Design review of a nanobody against 8-oxo-dGTP diphosphatase

The site on this bacterial 8-oxo-dGTP diphosphatase mixes hydrophobic side chains, charges of both signs and glycine-rich loops. Any binder that covers such a surface displaces water from polar and nonpolar groups together, and the chemical problem is to make that exchange favorable. All structures and binding outcomes here are predictions from modeled complexes, and none is measured.

Target sequence: MLDIVAAILTNENDEILITKIAEGKNNGGCFEFPGGKIENGETRREALAREVKEELDIDIKVGEYFGESVYNDGGLGIKLNAFKGEIVSGDIKLSVHDEYKWVKKDELKDFKFLPADEKIVEELIAN

Starting nanobody: EVQLVESGGGLVQPGRSLTLSCAASGFTLSKHILGWYRQAPGKQRELVAAILGSNSMVADSVKGRFTISRDNAKNSIYLQMNSLRPEDTALYYCAKIEHPASFLFTDDSTAYWGQGTQVTVSS

Co-folded model of the target and the binder:
């Protein structure tokens, strides 16, 4: 089981940040919550802050654990660990994604997400 | 330029072992997810094993028989294949997996692939 982290970043308008995976990569054109892998010696929270800084060039405050999405296919699995957060400094500068959007919770259903991210979307909409 | 070169394939009898090697250049292995995929004739390409740092996984179909490993000094990954079966016959590819959440979707959507090395298990 590969553990990964993802950020549910909200702004002052209660909008959630989603990012579009670049064309020409795996699942290009789909949206996801920004995040990535946990490196040697990192906590989940440290990894999330690092990945968001690397991908979006912003500093965030990592808040409470929101939940998890487990996806398994033939003994190969990922666990996406979602944390709430907010931007504390910087302006978003994309390095690996094609675009980003701030969207209302009820608008999330209008976007195509990776399968692991879809469970998080469903939970956000339900709450 | 990212390059991945597989080697070590061949014809072997059932029950024997092979070690596949993948020599990488153009990037540092330790910071990326690397995987072995295989494709048998007429079948879809499937992920067999993946490694990131000290964390590794293998598909259920090869669990207990195959092991993935990494040598950072040689910038290479390996697939140790034990107790080989005729159904393991395939073209084996090394891949650099760009996005962690995507590696489980075993289509040909990873950005960087090698040319493959053929493994044939036959009596």
């Amino acid at each position: 089981m590969l553990d990964i982290v993802a950020a549910i970043l909200t702004n002052e308008n209660d909008e959630i940040l989603i990012t579009k995976i670049a064309e020409g990569k795996n699942n290009g054109g789909c949206f996801e919550f920004p995040g990535g892998k946990i490196e040697n010696g990192e906590t989940r929270r440290e990894a999330l802050a690092r990945e968001v800084k690397e991908e979006l060039d912003i500093d965030i405050k990592v808040g409470e654990y929101f939940g998890e999405s487990v996806y398994n296919d033939g003994g190969l699995g990922i666990k996406l660990n979602a944390f709430k957060g907010e931007i504390v400094s910087g302006d978003i500068k994309l390095s690996v994604h094609d675009e980003y959007k701030w969207v209302k919770k009820d608008e999330l259903k209008d976007f195509k997400f990776l399968p692991a991210d879809e469970k998080i979307v469903e939970e956000l909409i339900a709450n | 330029e990212v390059q991945l070169v597989e080697s070590g394939g061949g014809l072997v009898q059932p029950g024997r072992s092979l070690t596949l090697s993948c020599a990488a250049s153009g990037f540092t292995l330790s910071k990326h997810i690397l995987g072995w995929y295989r494709q048998a004739p007429g079948k879809q390409r499937e992920l067999v094993a993946a490694i990131l740092g000290s964390n590794s996984m293998v598909a259920d179909s090869v669990k207990g028989r195959f092991t993935i490993s990494r040598d950072n000094a040689k910038n290479s990954i390996y697939l140790q294949m034990n107790s080989l079966r005729p159904e393991d016959t395939a073209l084996y590819y090394c891949a650099k997996i760009e996005h962690p959440a995507s590696f489980l979707f075993t289509d040909d959507s990873t950005a960087y692939w090698g040319q493959g090395t053929q493994v044939t298990v036959s009596s």

Residues are numbered sequentially along each chain, without an antibody numbering scheme. Each mutant is made from, and compared with, the best design so far, called the baseline.

1. F105Y/T110V weakens predicted binding to the target. Both mutations lie in the binder's CDR3, where one adds a hydroxyl to an aromatic ring and the other replaces a hydroxyl with a methyl group. Neither the starting nanobody nor the mutant has a reliable position on the target, so the loss cannot be traced to a contact.

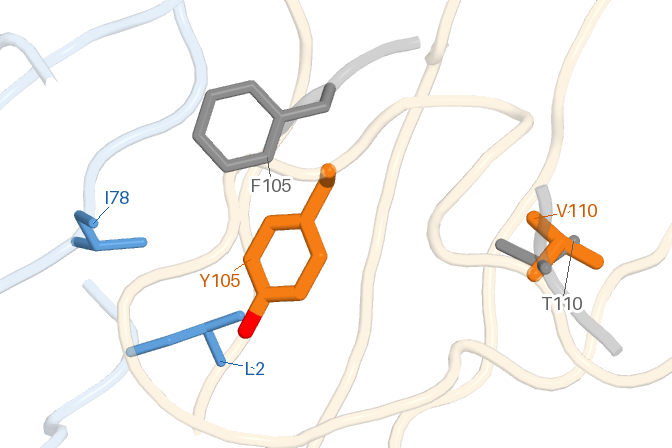
F105Y/T110V, with the old binder laid onto the new pose, showing old side chains in gray, new ones in orange and target L2 and I78 in blue. Here and below, any dashes link polar atoms that lie close in one sampled model; a bond that most other predictions lack is treated as absent in the text.

2. With T110V alone, the binder's predicted affinity falls. Valine has nearly the shape of threonine but its side chain cannot hydrogen bond. This change is thus unfavorable even without F105Y, although the complex remains too uncertain to show why.

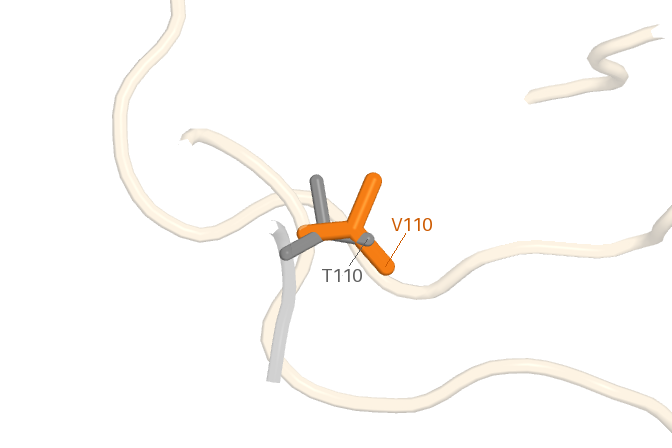
T110V, with the old binder laid onto the new pose and no target residue near enough to draw.

3. F103G/T110A is expected to weaken the complex. The pair removes an aromatic ring and trims a threonine in CDR3, and glycine may also loosen the loop. With no dependable binding geometry, that remains conjecture, and the effects of the two mutations cannot be separated.

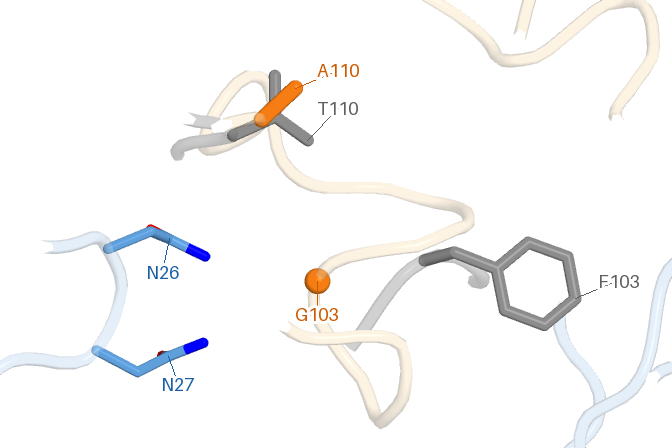
F103G/T110A near target N26 and N27, with the old binder laid onto the new pose.

4. For A59V/A101T, the predicted verdict is an impaired binder. Small alanines in CDR2 and CDR3 both become β-branched residues, which put more bulk close to the backbone. The binder's placement is still unresolved and offers no explanation.

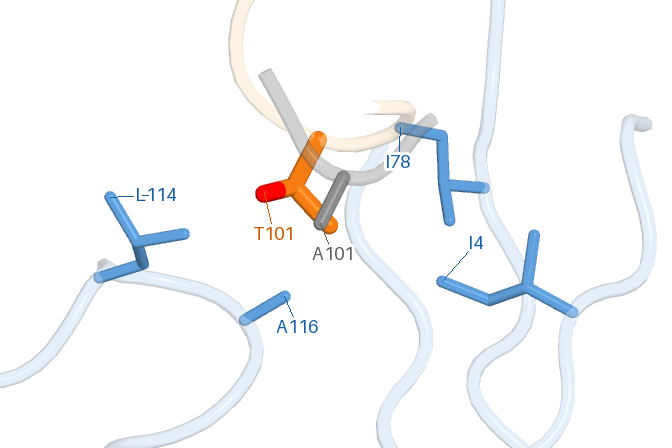
A101T with target I4, I78, L114 and A116.

5. A59Y/H99N has a roughly neutral influence on predicted binding. CDR2 gains a large aromatic side chain, while CDR3 exchanges an imidazole for a smaller amide. Since the mutant has no settled orientation either, this says little about what the two positions tolerate in a formed interface.

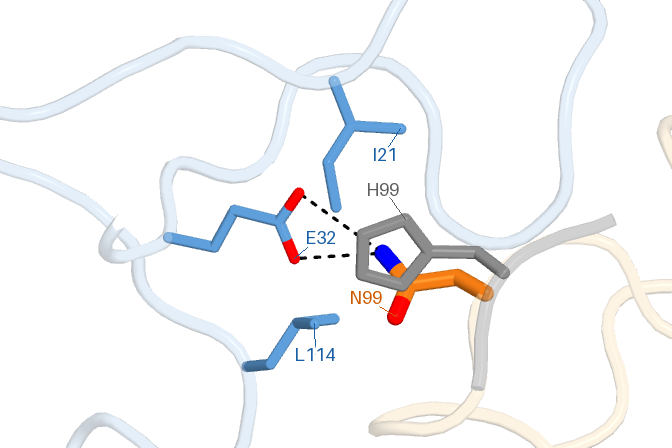
H99N with target I21, E32 and L114.

6. A59V/A101V weakens binding in the model. It differs from mutant 4 only in having valine instead of threonine at binder position 101, and its contacts are equally uncertain. Both mutants carry A59V, so neither loss can be assigned to position 101. The starting nanobody remains the baseline.

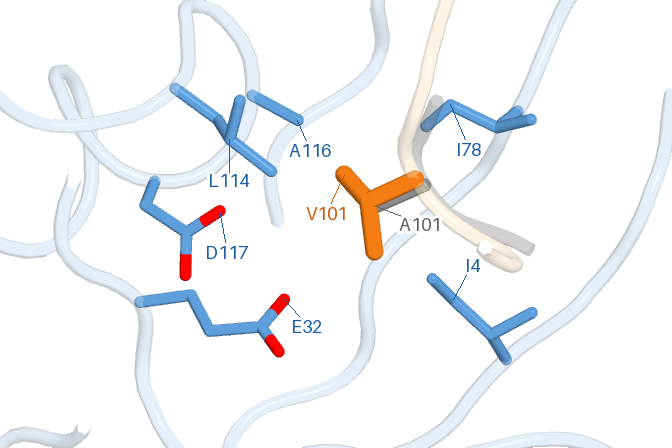
A101V with target I4, E32, I78, L114, A116 and D117.

7. With A101K/A111N, both in CDR3, predicted affinity rises sharply. The binder now takes a defined position, with K101 lying against target I4, I78, L80 and L114 and forming salt bridges to target E32 and D117. Lysine suits such a pocket because its methylene groups can follow a hydrophobic wall while its amine reaches the acids, well beyond the range of alanine. Binder N111 makes no lasting contact with the target. K101 is therefore the likelier source of the gain, though the pair does not isolate it. Both mutations enter the baseline.

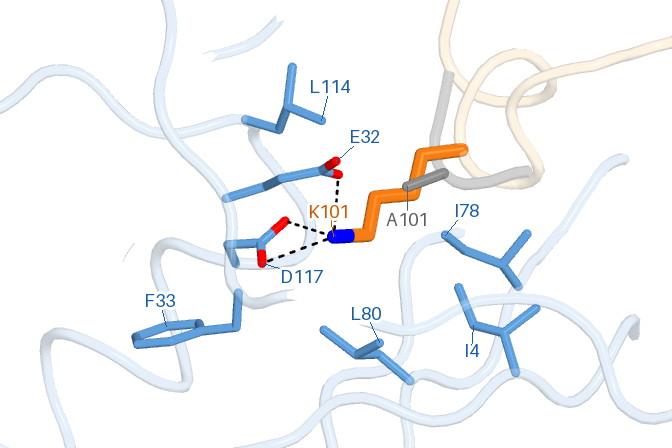
A101K with target I4, E32, F33, I78, L80, L114 and D117.

8. L52Q/S102L is expected to strengthen the complex. In CDR2, L52 rests against target L2 and K37. Its replacement Q52 keeps the L2 contact, adds target D3 and hydrogen bonds to the backbone of target D3 and I38, which a leucine side chain cannot do. In CDR3, S102 has no stable partner, whereas L102 meets target L114. Elsewhere, binder M57 gains contact with target L2, binder K101 reaches target A116, and binder E98 forms a salt bridge with target K37. Either mutation could account for the improvement, and both are carried forward.

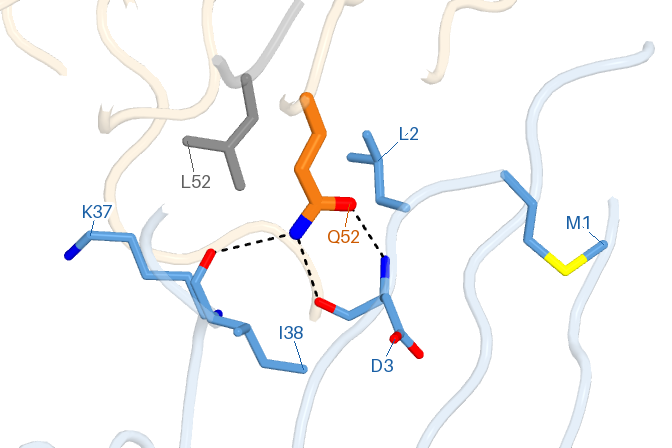
L52Q with target M1, L2, D3, K37 and I38.

9. M57D gives a binder predicted to be impaired. In the baseline, this CDR2 methionine spreads across target M1, L2, L76 and G77. Aspartate hydrogen bonds to the M1 backbone but retains only the packing against L76. Binder I33 and Q52 also lose target L2, and binder E98 loses its salt bridge to target K37. A short, charged side chain appears to be a poor cover for this largely nonpolar patch, even with a hydrogen bond in return.

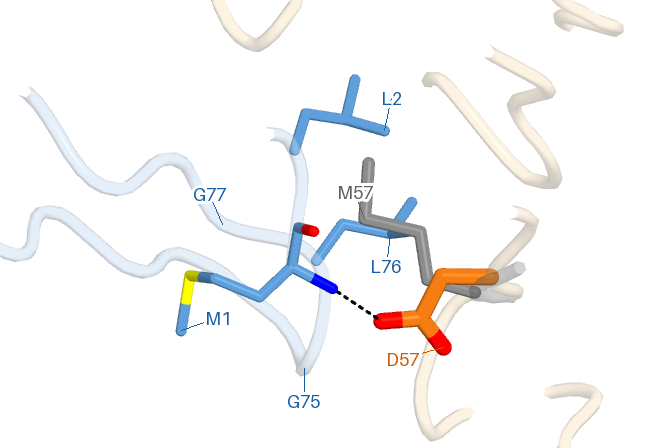
M57D with target M1, L2, G75, L76 and G77.

10. N55P/F103P disfavors binding in the model. Binder position 55, in CDR2, only grazes target M1 before and after, and position 103, in CDR3, has no persistent contact in either form. The losses occur elsewhere, in the hydrogen bond from binder Q52 to the target I38 backbone and the salt bridge from binder E98 to target K37. Proline restricts the backbone, so one or both mutations may shift the loops that present those residues.

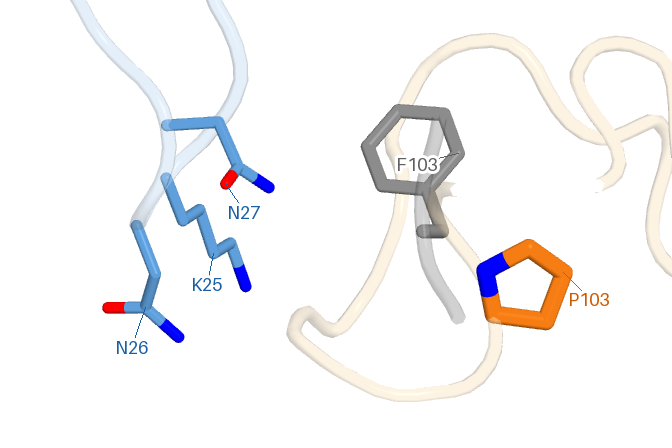
F103P with target K25, N26 and N27.

11. K101L greatly weakens predicted binding. Leucine still lies against target I4, I78 and L114, but it gives up lysine's salt bridges to target E32 and D117 and its hydrogen bond to the target F33 backbone. Binder E98 also parts from target K37. New contacts from binder P100 to target G36 and from binder T106 to target N26 do not compensate. This single mutation suggests that hydrophobic filling is insufficient here, probably because it leaves the pocket's acids without a polar partner.

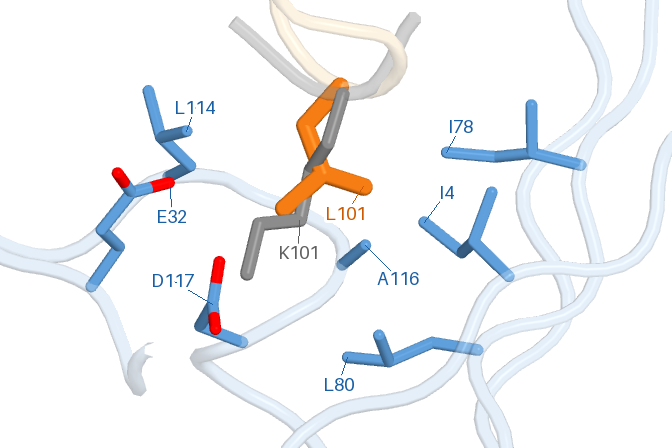
K101L with target I4, E32, I78, L80, L114, A116 and D117.

12. With M57D/K101R, computed affinity falls. Binder R101 preserves the salt bridges to target E32 and D117 and the hydrogen bond to the target F33 backbone. Binder D57 again gives up most of the methionine's packing, and binder I33 loses target L2. Because M57D is unfavorable alone, it could explain this result. Arginine makes plausible contacts, but its own effect is unknown.

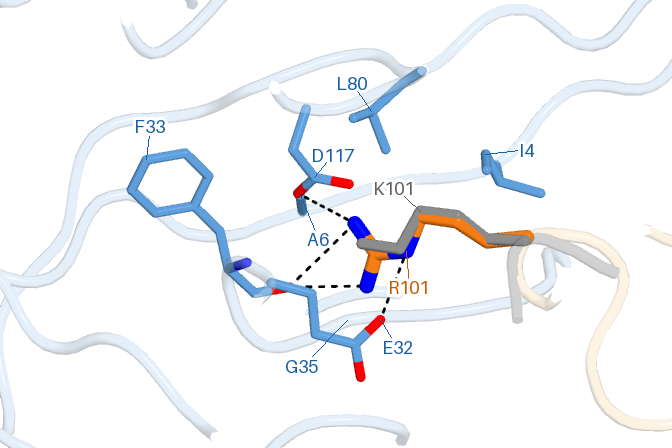
K101R with target I4, A6, E32, F33, G35, L80 and D117.

13. T110Y is expected to leave the strength of the complex about unchanged. Threonine and tyrosine at this CDR3 position both lean on target K25, so the larger ring finds no additional partner. Binder K96 also comes close to target K37, a potentially repulsive pairing of positive charges. The position seems to have room for bulk without rewarding it, and the baseline keeps T110.

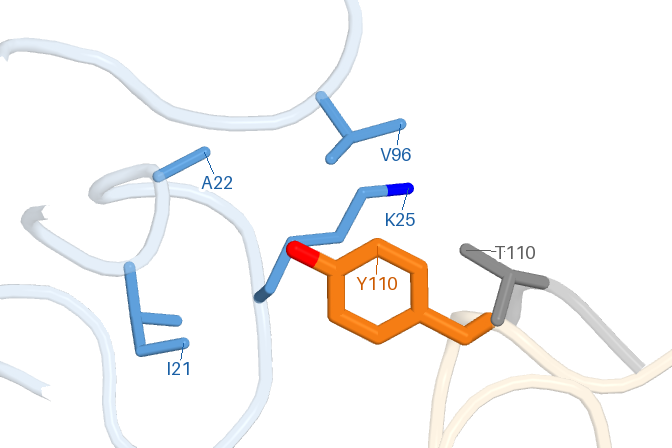
T110Y with target I21, A22, K25 and V96.

14. For E98Y/L102V, the prediction is a poorer binder. Both CDR3 positions give something up. Y98 cannot reproduce the salt bridge to target K37 and finds no steady alternative, while the shorter V102 loses target L114 and only brushes target N26 and N27. Binder D108 gains a hydrogen bond to the target N26 backbone. Lost charge pairing and reduced hydrophobic reach are both reasonable causes, and this mutant does not distinguish them.

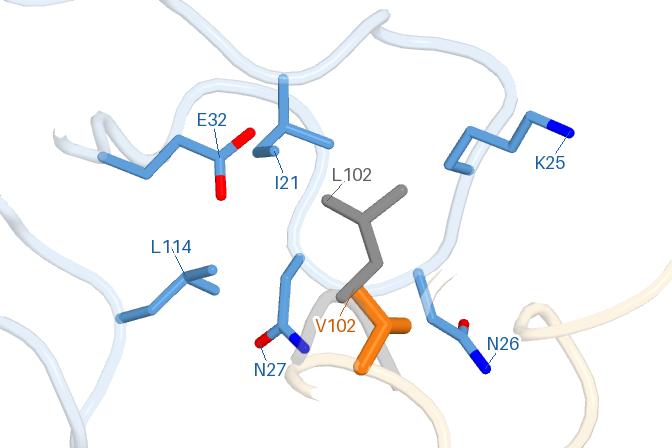
L102V with target I21, K25, N26, N27, E32 and L114.

15. K101N has an essentially neutral influence on modeled binding. Asparagine keeps contact with target I4, I78 and L114 and, in place of lysine's salt bridges and backbone hydrogen bond, makes a hydrogen bond to target D117. Binder K96 again approaches target K37. Leucine touches the same hydrophobic residues and is similar in shape, yet fares far worse. The inference is that this pocket needs a polar group that reaches its acids, and that a full positive charge is optional. The baseline retains K101.

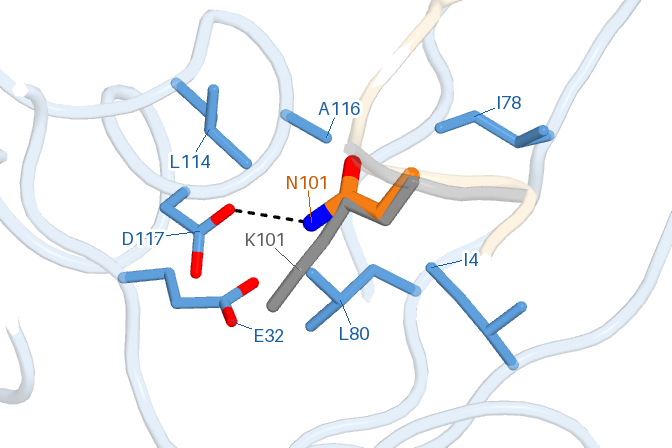
K101N with target I4, E32, I78, L80, L114, A116 and D117.

16. K31R/M57W severely weakens predicted binding. In CDR1, position 31 exchanges a backbone-to-backbone hydrogen bond with target N40 for a salt bridge to target E39. In CDR2, tryptophan stays on target M1 and L2 but loses L76 and G77. Although binder P100 gains target L2, binder Q52 loses its hydrogen bond to target D3, binder E98 loses target K37, and binder K101 loses target A116. The rigid indole may fit less well than flexible methionine, or the arginine may draw the binder out of alignment. Neither mutation is tested alone.

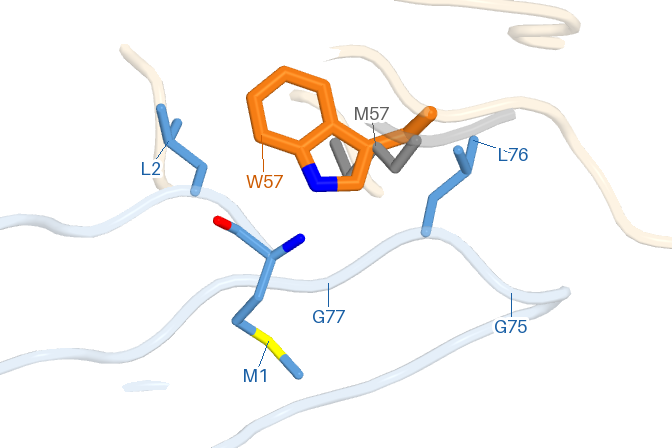
M57W with target M1, L2, G75, L76 and G77.

17. With H32Y/K101M, predicted affinity drops steeply. The CDR1 position is peripheral, with histidine skimming target K37 and E39 and tyrosine skimming only K37. Binder M101 contacts target I4, I78 and A116 but makes none of lysine's polar interactions. Binder P100 gains target G36, while the hydrogen bond from binder Q52 to target D3 and the salt bridge from binder E98 to target K37 disappear. The resemblance to K101L points to unpartnered acids in the pocket, though H32Y may contribute.

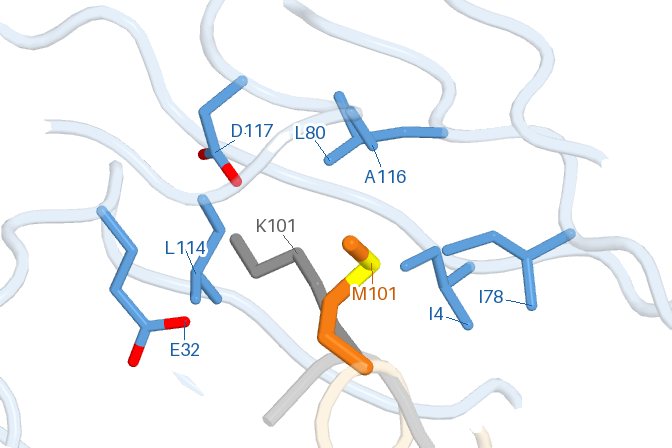
K101M with target I4, E32, I78, L80, L114, A116 and D117.

18. E98D is expected to strengthen the complex. This CDR3 residue keeps its salt bridge to target K37 with a side chain shorter by a methylene group. Around it, binder L102 gains packing against target E32 and binder T106 against target N26. Other shifts look less favorable, as binder K96 nears target K37 and binder K101 leaves target I78, L114 and A116. The shorter acid may seat the loop better overall, but the contacts do not fully explain the gain. E98D joins the baseline.

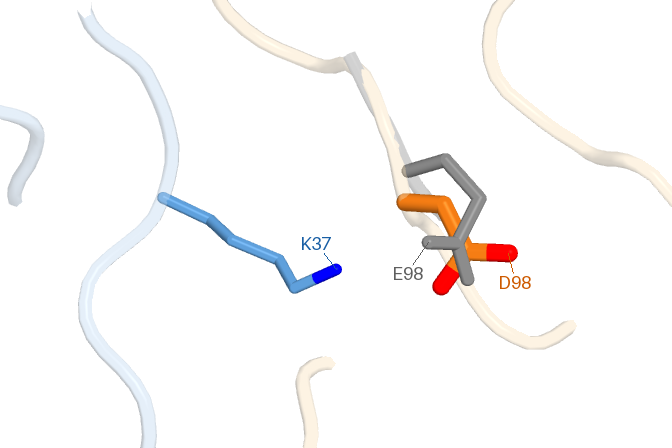
E98D with target K37.

The best design is mutant 18, which carries L52Q/E98D/A101K/S102L/A111N. It is predicted to bind far better than the starting nanobody, and its interface is modeled with confidence.

Final sequence: EVQLVESGGGLVQPGRSLTLSCAASGFTLSKHILGWYRQAPGKQRELVAAIQGSNSMVADSVKGRFTISRDNAKNSIYLQMNSLRPEDTALYYCAKIDHPKLFLFTDDSTNYWGQGTQVTVSS

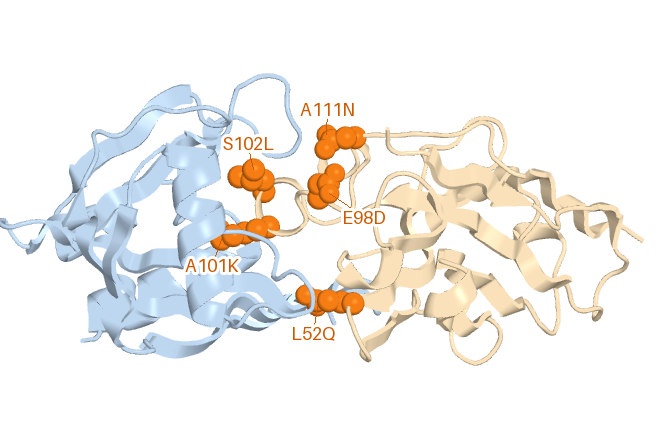
The whole final complex, with the target in pale blue, the binder in pale orange and side chains that differ from the start as orange spheres.

The predictions favor a binder whose position 101 enters the partly hydrophobic pocket and brings a polar group to the acids there. In the final design, K101 runs past target I4, A6, G35, G36 and L80 and pairs with target E32 and D117. Asparagine does about as well where tested. Nearby, binder position 98 is best served by an acid facing target K37, with aspartate preferred to glutamate. In CDR2, the favored combination is a flexible hydrophobic residue at 57, covering target M1, L2, L76 and G77, and an amide at 52 that bonds to the target backbone. The evidence for Q52 is shared with binder L102, which ends up against target I21, E32, V96 and H97.

Other binder residues support the final model, although their preferences are not established. L104 and F105 cover the target strands around Y71, L76 and I78, while F103, T106 and D108 engage the target loop at K25 and N26. Binder S30 and K31 hydrogen bond to target N40, and binder D60 to target G74 and G75.

The predictions argue against a purely nonpolar side chain at binder position 101 and against aspartate at 57. On the weaker evidence of paired mutations, they also discourage tryptophan at 57, prolines at 55 and 103, and removing the acid at 98 while shortening 102. Overall, they favor hydrophobic coverage that still gives the target's charges and exposed backbone a polar partner.